Biochemist: The target is a LuxR family transcriptional regulator from an Actinomycetota bacterium, with the sequence MPHDPLPTHGITGEDHESKVRSLSETDRAILGRIAEGDSDAQVAEAVFLNLQTVRNHVSGLLRTFDCTNRTQLALAVVHDRYRRADKENNNSPFG

The starting design is an 86-residue minibinder: MKREEAIEIIKEVIKKAENDEKLKELVEERFGDLMELVKSGQFSGLSKEGFIALIKVLAKQIKNEVSEEQKKDFEEIIEEVLKKIA

Backbone model:
Amino acid sequence: MPHDPLPTHGITGEDHESKVRSLSETDRAILGRIAEGDSDAQVAEAVFLNLQTVRNHVSGLLRTFDCTNRTQLALAVVHDRYRRADKENNNSPFG
Amino acid sequence: MKREEAIEIIKEVIKKAENDEKLKELVEERFGDLMELVKSGQFSGLSKEGFIALIKVLAKQIKNEVSEEQKKDFEEIIEEVLKKIA
């Protein structure tokens, strides 16, 4: 067995980027709205889906990113976005 | 941004929201999740700009769920706290 499925804790840069790259256009758009702080209703209006369809997509995103709720998902996305920017401009231990 | 400074900022937001029951509930839940991120090993090296962005996404979520009066109170809390970071 390669190993137990390790919880990535939702906030690893390379694993996070790979998960984002594998998303459909719809899921990527929804994720972007969640990272702006939008509610499911606001997402539904922005991406032209009904509310239940958005909720289904969000549930899938939560599972994909090992997050318990929308808040954790939003934090993970924003954190990864700024962590990547900081790495390019700072003395990274691995830079 | 130092982890200890981030923790103190989060505690201040939670404390300042304590007198409004709905705002208190939302702030404790959402900023509690931010506290867990800050305490994790993945917070290390995050800039002040990154931490501000995390606060702002939570603030947007909370403002979407409260009355206009509560929104004003919360915005004052966030403005005061962000000044300490900048």

Where do they meet?

Structural biologist: The binder's second and third helices, and the loop between them, cover a mostly helical site. It includes the target's Thr71, Gln72, Leu75, Val78, His79, Tyr82 and Asp86, with Gly37 and Asp38 in a nearby loop. All structures and binding effects here come from evaluating computer models, not from measurement.

Biochemist: What does R30H/D33N/F43Y do?

Structural biologist: The binder's Arg30 and Asp33 rest against target Thr71, with Asp33 also hydrogen bonding to target Asn69. Binder Phe43 grazes target His79. Predicted affinity increases, and this candidate becomes the parent sequence. His30 and Tyr43 keep much the same contacts, while Asn33 switches its hydrogen bond to target Gln72. The neutral amide may suit that partner, though no change is tested alone.

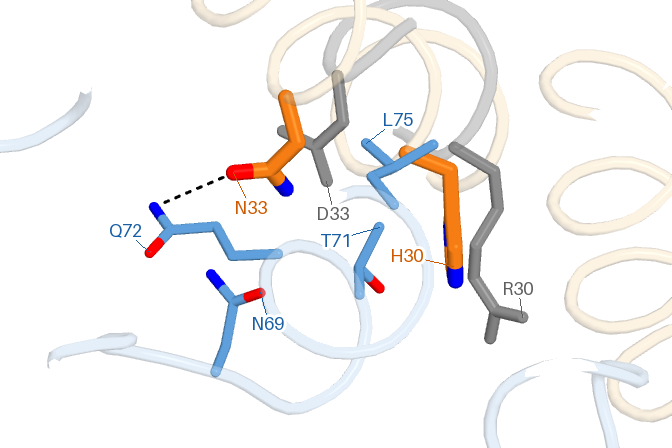
D33N and R30H near target Asn69, Thr71 and Gln72, with old side chains gray, new ones orange and target residues blue. Only one of the repeated predictions is pictured each time, with dashes for its possible hydrogen bonds; the text follows the consensus of the predictions, so the two can differ.

Biochemist: What about H30N/L54Y/L58W?

Structural biologist: Binder His30 lies on target Thr71. Both leucines, in the third helix, contact target Leu75, and Leu54 also reaches Val78 and His79. The candidate is computed to be strongly unfavorable, so the parent sequence stays. No reliable binding arrangement emerges, perhaps because two large rings cannot fit where the leucines sit.

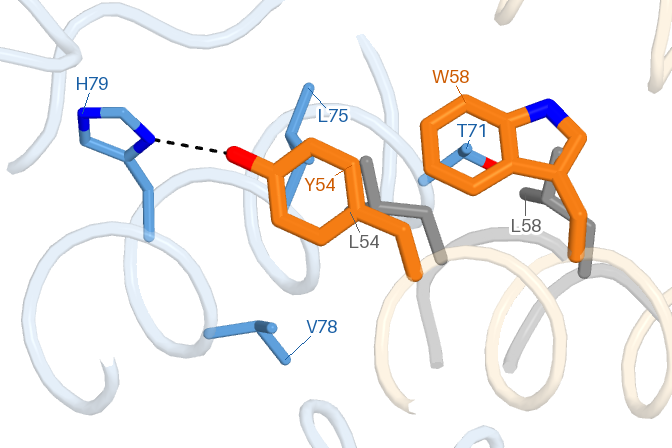
L54Y and L58W with target Leu75, Val78 and His79.

Biochemist: And S47I/E49D/L54I?

Structural biologist: Binder Ser47, in the loop, hydrogen bonds to target Asp86, Glu49 skims target Tyr82, and Leu54 sits on that same hydrophobic patch. Predicted affinity decreases sharply, and the changes are dropped. Ile47 and Asp49 lie against target Tyr82, but the bonds to Asp86 are gone, and Ile54 misses target His79. Losing the serine hydroxyl and reshaping the leucine could both contribute.

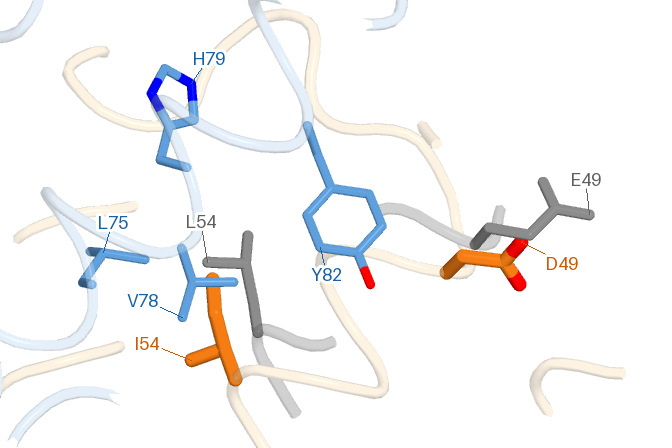
L54I and E49D with target Leu75, Val78, His79 and Tyr82.

Biochemist: How does H30S/S40V/G45Y fare?

Structural biologist: Of these binder residues, only His30 has a steady partner, target Thr71. The set is predicted to destabilize the complex greatly and is discarded. Tyr45 reaches target Asp86 and Pro93, but Ser30 hardly meets Thr71, and binder Leu46 leaves target Tyr82 and Arg83. The loop may need glycine's flexibility to seat its neighbors.

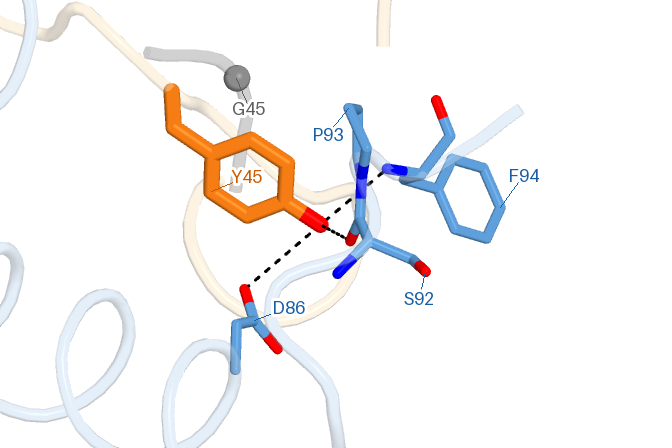
G45Y with target Asp86 and Pro93.

Biochemist: What happens with E36D/S40G/E49S?

Structural biologist: The binder's Glu36 and Glu49 only brush the target's Gln72 and Tyr82, respectively, and Ser40 has no lasting contact. Predicted affinity is essentially unchanged, so the parent sequence stands. Asp36 and Gly40 have no steady partners, and Ser49 still brushes Tyr82. These peripheral side chains probably contribute little.

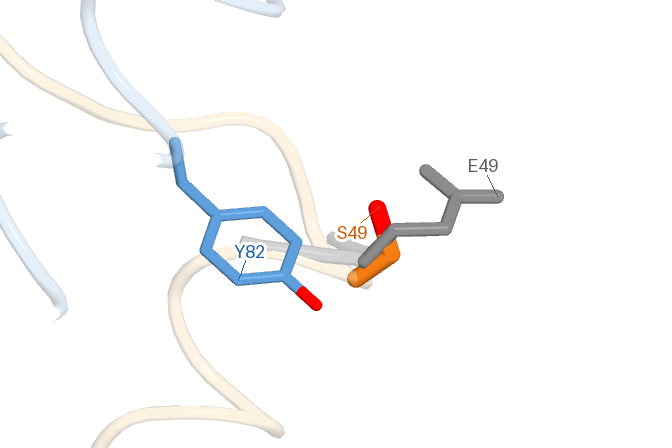
E49S beside target Tyr82.

Biochemist: How about N33Y/S44P/I62L?

Structural biologist: Binder Asn33 touches target Thr71 and bonds to Gln72, Ser44 grazes target Arg83, and Ile62 has no regular partner. This is computed to be highly unfavorable and is not kept. Tyr33 retains the Gln72 bond, but binder Leu37 and Leu46 both lose target His79, and Leu46 loses Tyr82 too. A stiff proline in the loop or the bulky tyrosine may displace them.

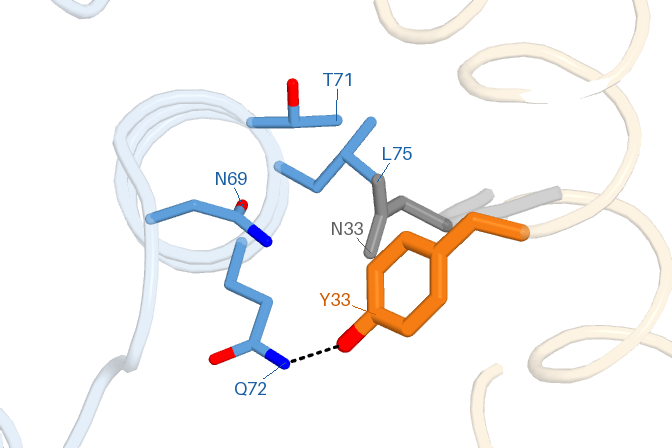
N33Y with target Thr71, Gln72 and Leu75.

Biochemist: What comes of E36Q/L58Q/K60R?

Structural biologist: Binder Glu36 skims target Gln72, Leu58 meets target Leu75, and Lys60 lies over target Gly37, forming a salt bridge with Asp38. Predicted affinity decreases steeply, leaving the parent sequence in place. Arg60 bonds to the backbone of target Glu36 and gives up the salt bridge, while binder Gln61 loses its bond to target Thr71. Gln58 still touches Leu75, but a polar amide is probably a poor partner for it.

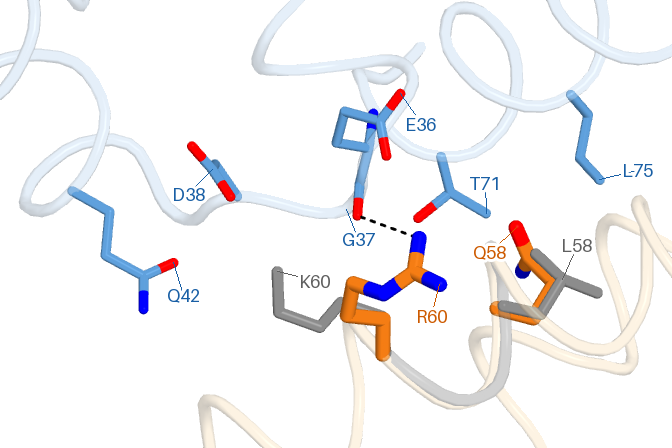
K60R and L58Q with target Glu36, Gly37, Asp38 and Leu75.

Biochemist: And L34R/L58D/Q61L?

Structural biologist: Both binder leucines rest on target Leu75, while Gln61 covers target Gly37 and hydrogen bonds to Thr71. The candidate is predicted to destabilize the complex severely and is set aside. The model finds no dependable placement for it. Burying charges against a leucine is a likely cost, since they must shed water.

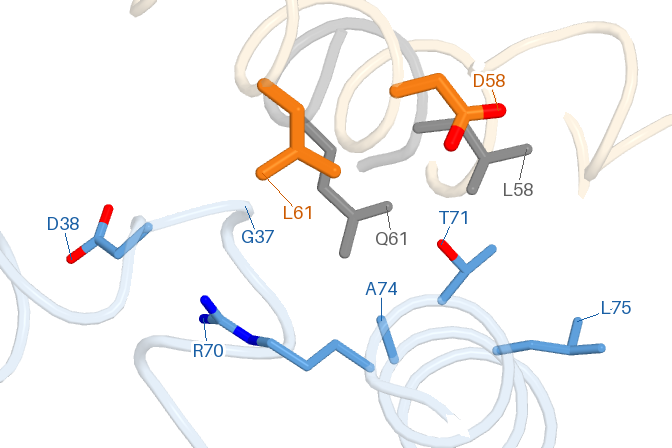
Q61L and L58D with target Gly37, Thr71 and Leu75.

Biochemist: Where does L37Y/L58F/Q61I lead?

Structural biologist: Binder Leu37, in the second helix, contacts target His79, Leu58 contacts Leu75, and Gln61 spans Gly37 and Thr71. The combination is computed to be very unfavorable and is not carried forward. Tyr37 gains a hydrogen bond to His79, but Phe58 trades Leu75 for Thr71, Ile61 scarcely reaches its partners, and binder Asn33 loses its contacts. The new shapes seem to disturb how both helices sit.

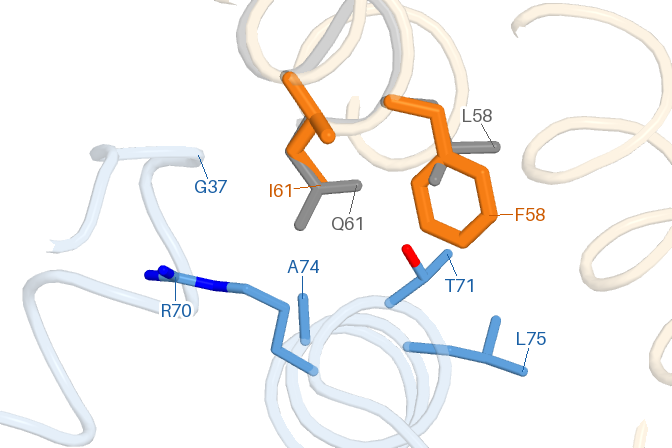
Q61I and L58F with target Gly37, Thr71 and Leu75.

Biochemist: What does K15E/N33D/Q42D give?

Structural biologist: Binder Lys15 has no steady target contact, Asn33 bonds to target Gln72, and binder Gln42 leans on target Ile11. Predicted affinity decreases greatly, so the parent sequence is retained. Asp33 returns to target Asn69, Asp42 moves to target Thr12, and binder Asn64 loses its bond to the target's own Gln42. All three changes add negative charge, which may suit a target with nearby acidic residues poorly.

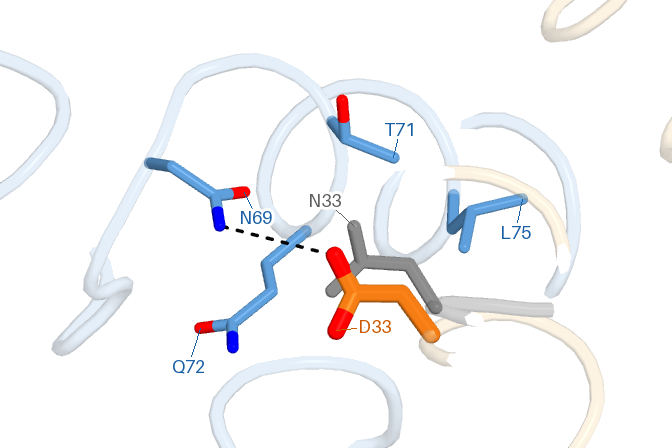
N33D with target Asn69, Thr71 and Gln72.

Biochemist: What about Q42R/Y43A/L58T?

Structural biologist: The binder's Gln42 meets target Ile11, Tyr43 brushes His79, and Leu58 sits on Leu75. These changes are predicted to destabilize the complex markedly and are left behind. The binder shifts, all three new residues make only glancing contacts, and binder Asn33 and Leu37 lose target Gln72 and His79, respectively. Threonine may be too short to fill Leu58's place.

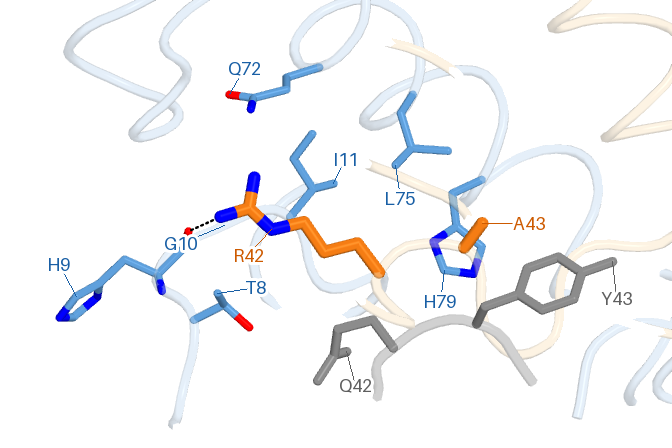
Q42R and Y43A with target Ile11, Gln72, Leu75 and His79.

Biochemist: How does E49D/Q61F/N64S come out?

Structural biologist: Binder Glu49 grazes target Tyr82, Gln61 bonds to target Thr71, and Asn64 bonds to target Gln42 and the Gly37 backbone. The candidate is computed to be about neutral, and the parent sequence stays. Asp49 still grazes Tyr82, Ser64 has no steady contact, and Phe61 lies on target Gly37 and Ala74. Either the lost hydrogen bonds matter little or the ring's packing offsets them.

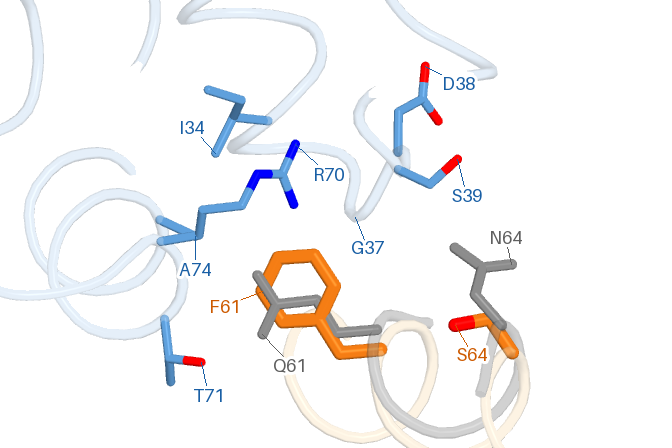
Q61F and N64S with target Gly37, Thr71 and Ala74.

Biochemist: And L37F/Q42Y/G50V?

Structural biologist: Binder Leu37 touches target His79, binder Gln42 touches Ile11, and Gly50 lies just within reach of target Tyr82. Predicted affinity decreases by a wide margin, and the candidate is dropped. Phe37 contacts target Leu75 and His79, Tyr42 only skims Thr12, and Val50 presses on Tyr82. Binder Leu46 loses both His79 and Tyr82, so the added bulk may crowd it out.

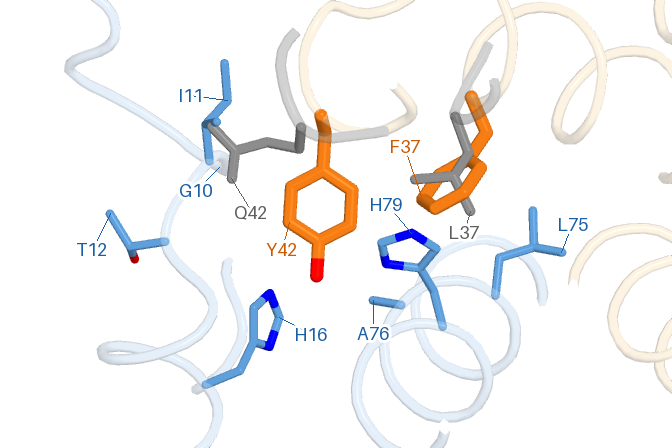
Q42Y and L37F with target Ile11, Thr12, Leu75 and His79.

Biochemist: What follows from E36D/L37V/L46M?

Structural biologist: Binder Glu36 brushes target Gln72, Leu37 meets His79, and Leu46 nestles among target His79, Tyr82 and Arg83. This is computed to be strongly unfavorable and is not adopted. Val37 no longer reaches His79, Met46 keeps only His79, and binder Ser47 loses its backbone bond to target Asp86. E36D also appears in a neutral candidate, so the leucine replacements are the likelier cause.

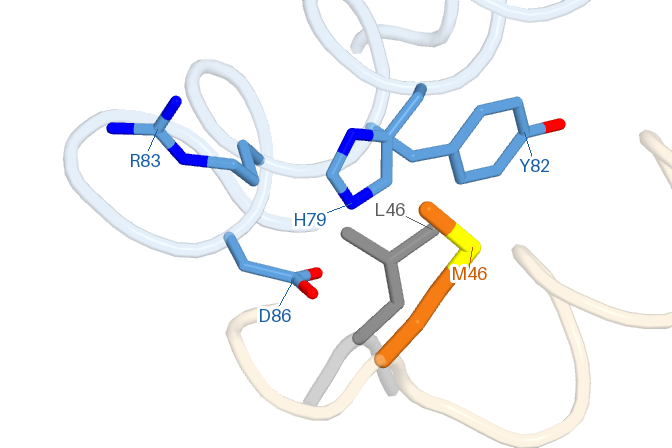
L46M with target His79, Tyr82 and Arg83.

Biochemist: How about L34T/L37I/K60S?

Structural biologist: The binder's Leu34 and Leu37 contact target Leu75 and His79, respectively, and Lys60 pairs with target Asp38. The changes are predicted to destabilize the complex heavily, so the parent sequence remains. No trustworthy arrangement is found, leaving no contacts to interpret. Plausibly, the leucines' reach is missed, and serine cannot supply the salt bridge.

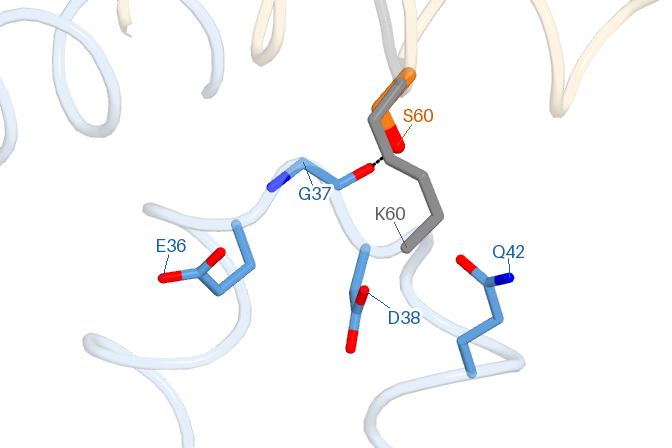
K60S with target Gly37 and Asp38.

Biochemist: What does I10V/L23I/Q61M do?

Structural biologist: Binder Ile10 and Leu23 have no steady target contact, while Gln61 covers target Gly37 and bonds to Thr71. Predicted affinity increases, making this the parent sequence. Met61 lies against both Gly37 and Thr71 without the hydrogen bond. Its flexible, nonpolar chain may fit this surface well at less cost in shed water. Val10 and Ile23 remain off the interface, but could contribute through the binder's fold.

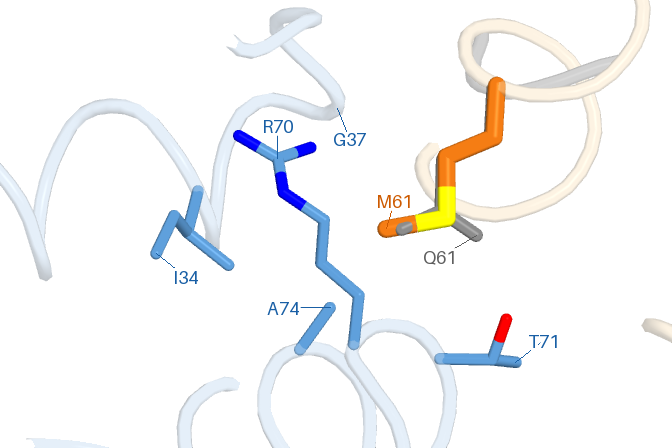
Q61M with target Gly37, Thr71 and Ala74.

Biochemist: Which design is best overall?

Structural biologist: That one, which carries I10V/L23I/R30H/D33N/F43Y/Q61M and has a confidently modelled interface: MKREEAIEIVKEVIKKAENDEKIKELVEEHFGNLMELVKSGQYSGLSKEGFIALIKVLAKMIKNEVSEEQKKDFEEIIEEVLKKIA

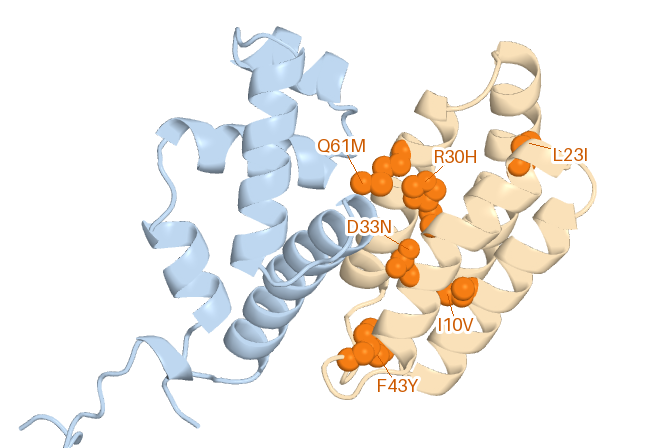
The whole final complex, with the target pale blue, the binder pale orange and side chains that differ from the start as orange spheres.

Biochemist: So what does this target want from a binder?

Structural biologist: The predictions favor leucines at binder positions 34, 37, 54 and 58 over the patch formed by target Leu75, Val78 and His79, with Leu46 reaching target Tyr82 and Arg83. Every candidate replacing one of these is computed to be much worse, though always with other changes alongside. The binder's Ala53 and Val57, never varied, complete that nonpolar face.

Around it, they favor binder His30 and Asn33 at target Thr71 and Gln72, Ser47 bonding to target Asp86, and Lys60 pairing with target Asp38. Binder position 61 appears to suit methionine over target Gly37 and Thr71, and to tolerate phenylalanine. Binder positions 36, 40 and 49 look permissive.

They argue against putting charges, polar groups, large rings or beta-branched side chains in place of the central leucines, against replacing binder Gln42, and against stiffening or crowding the loop around Leu46.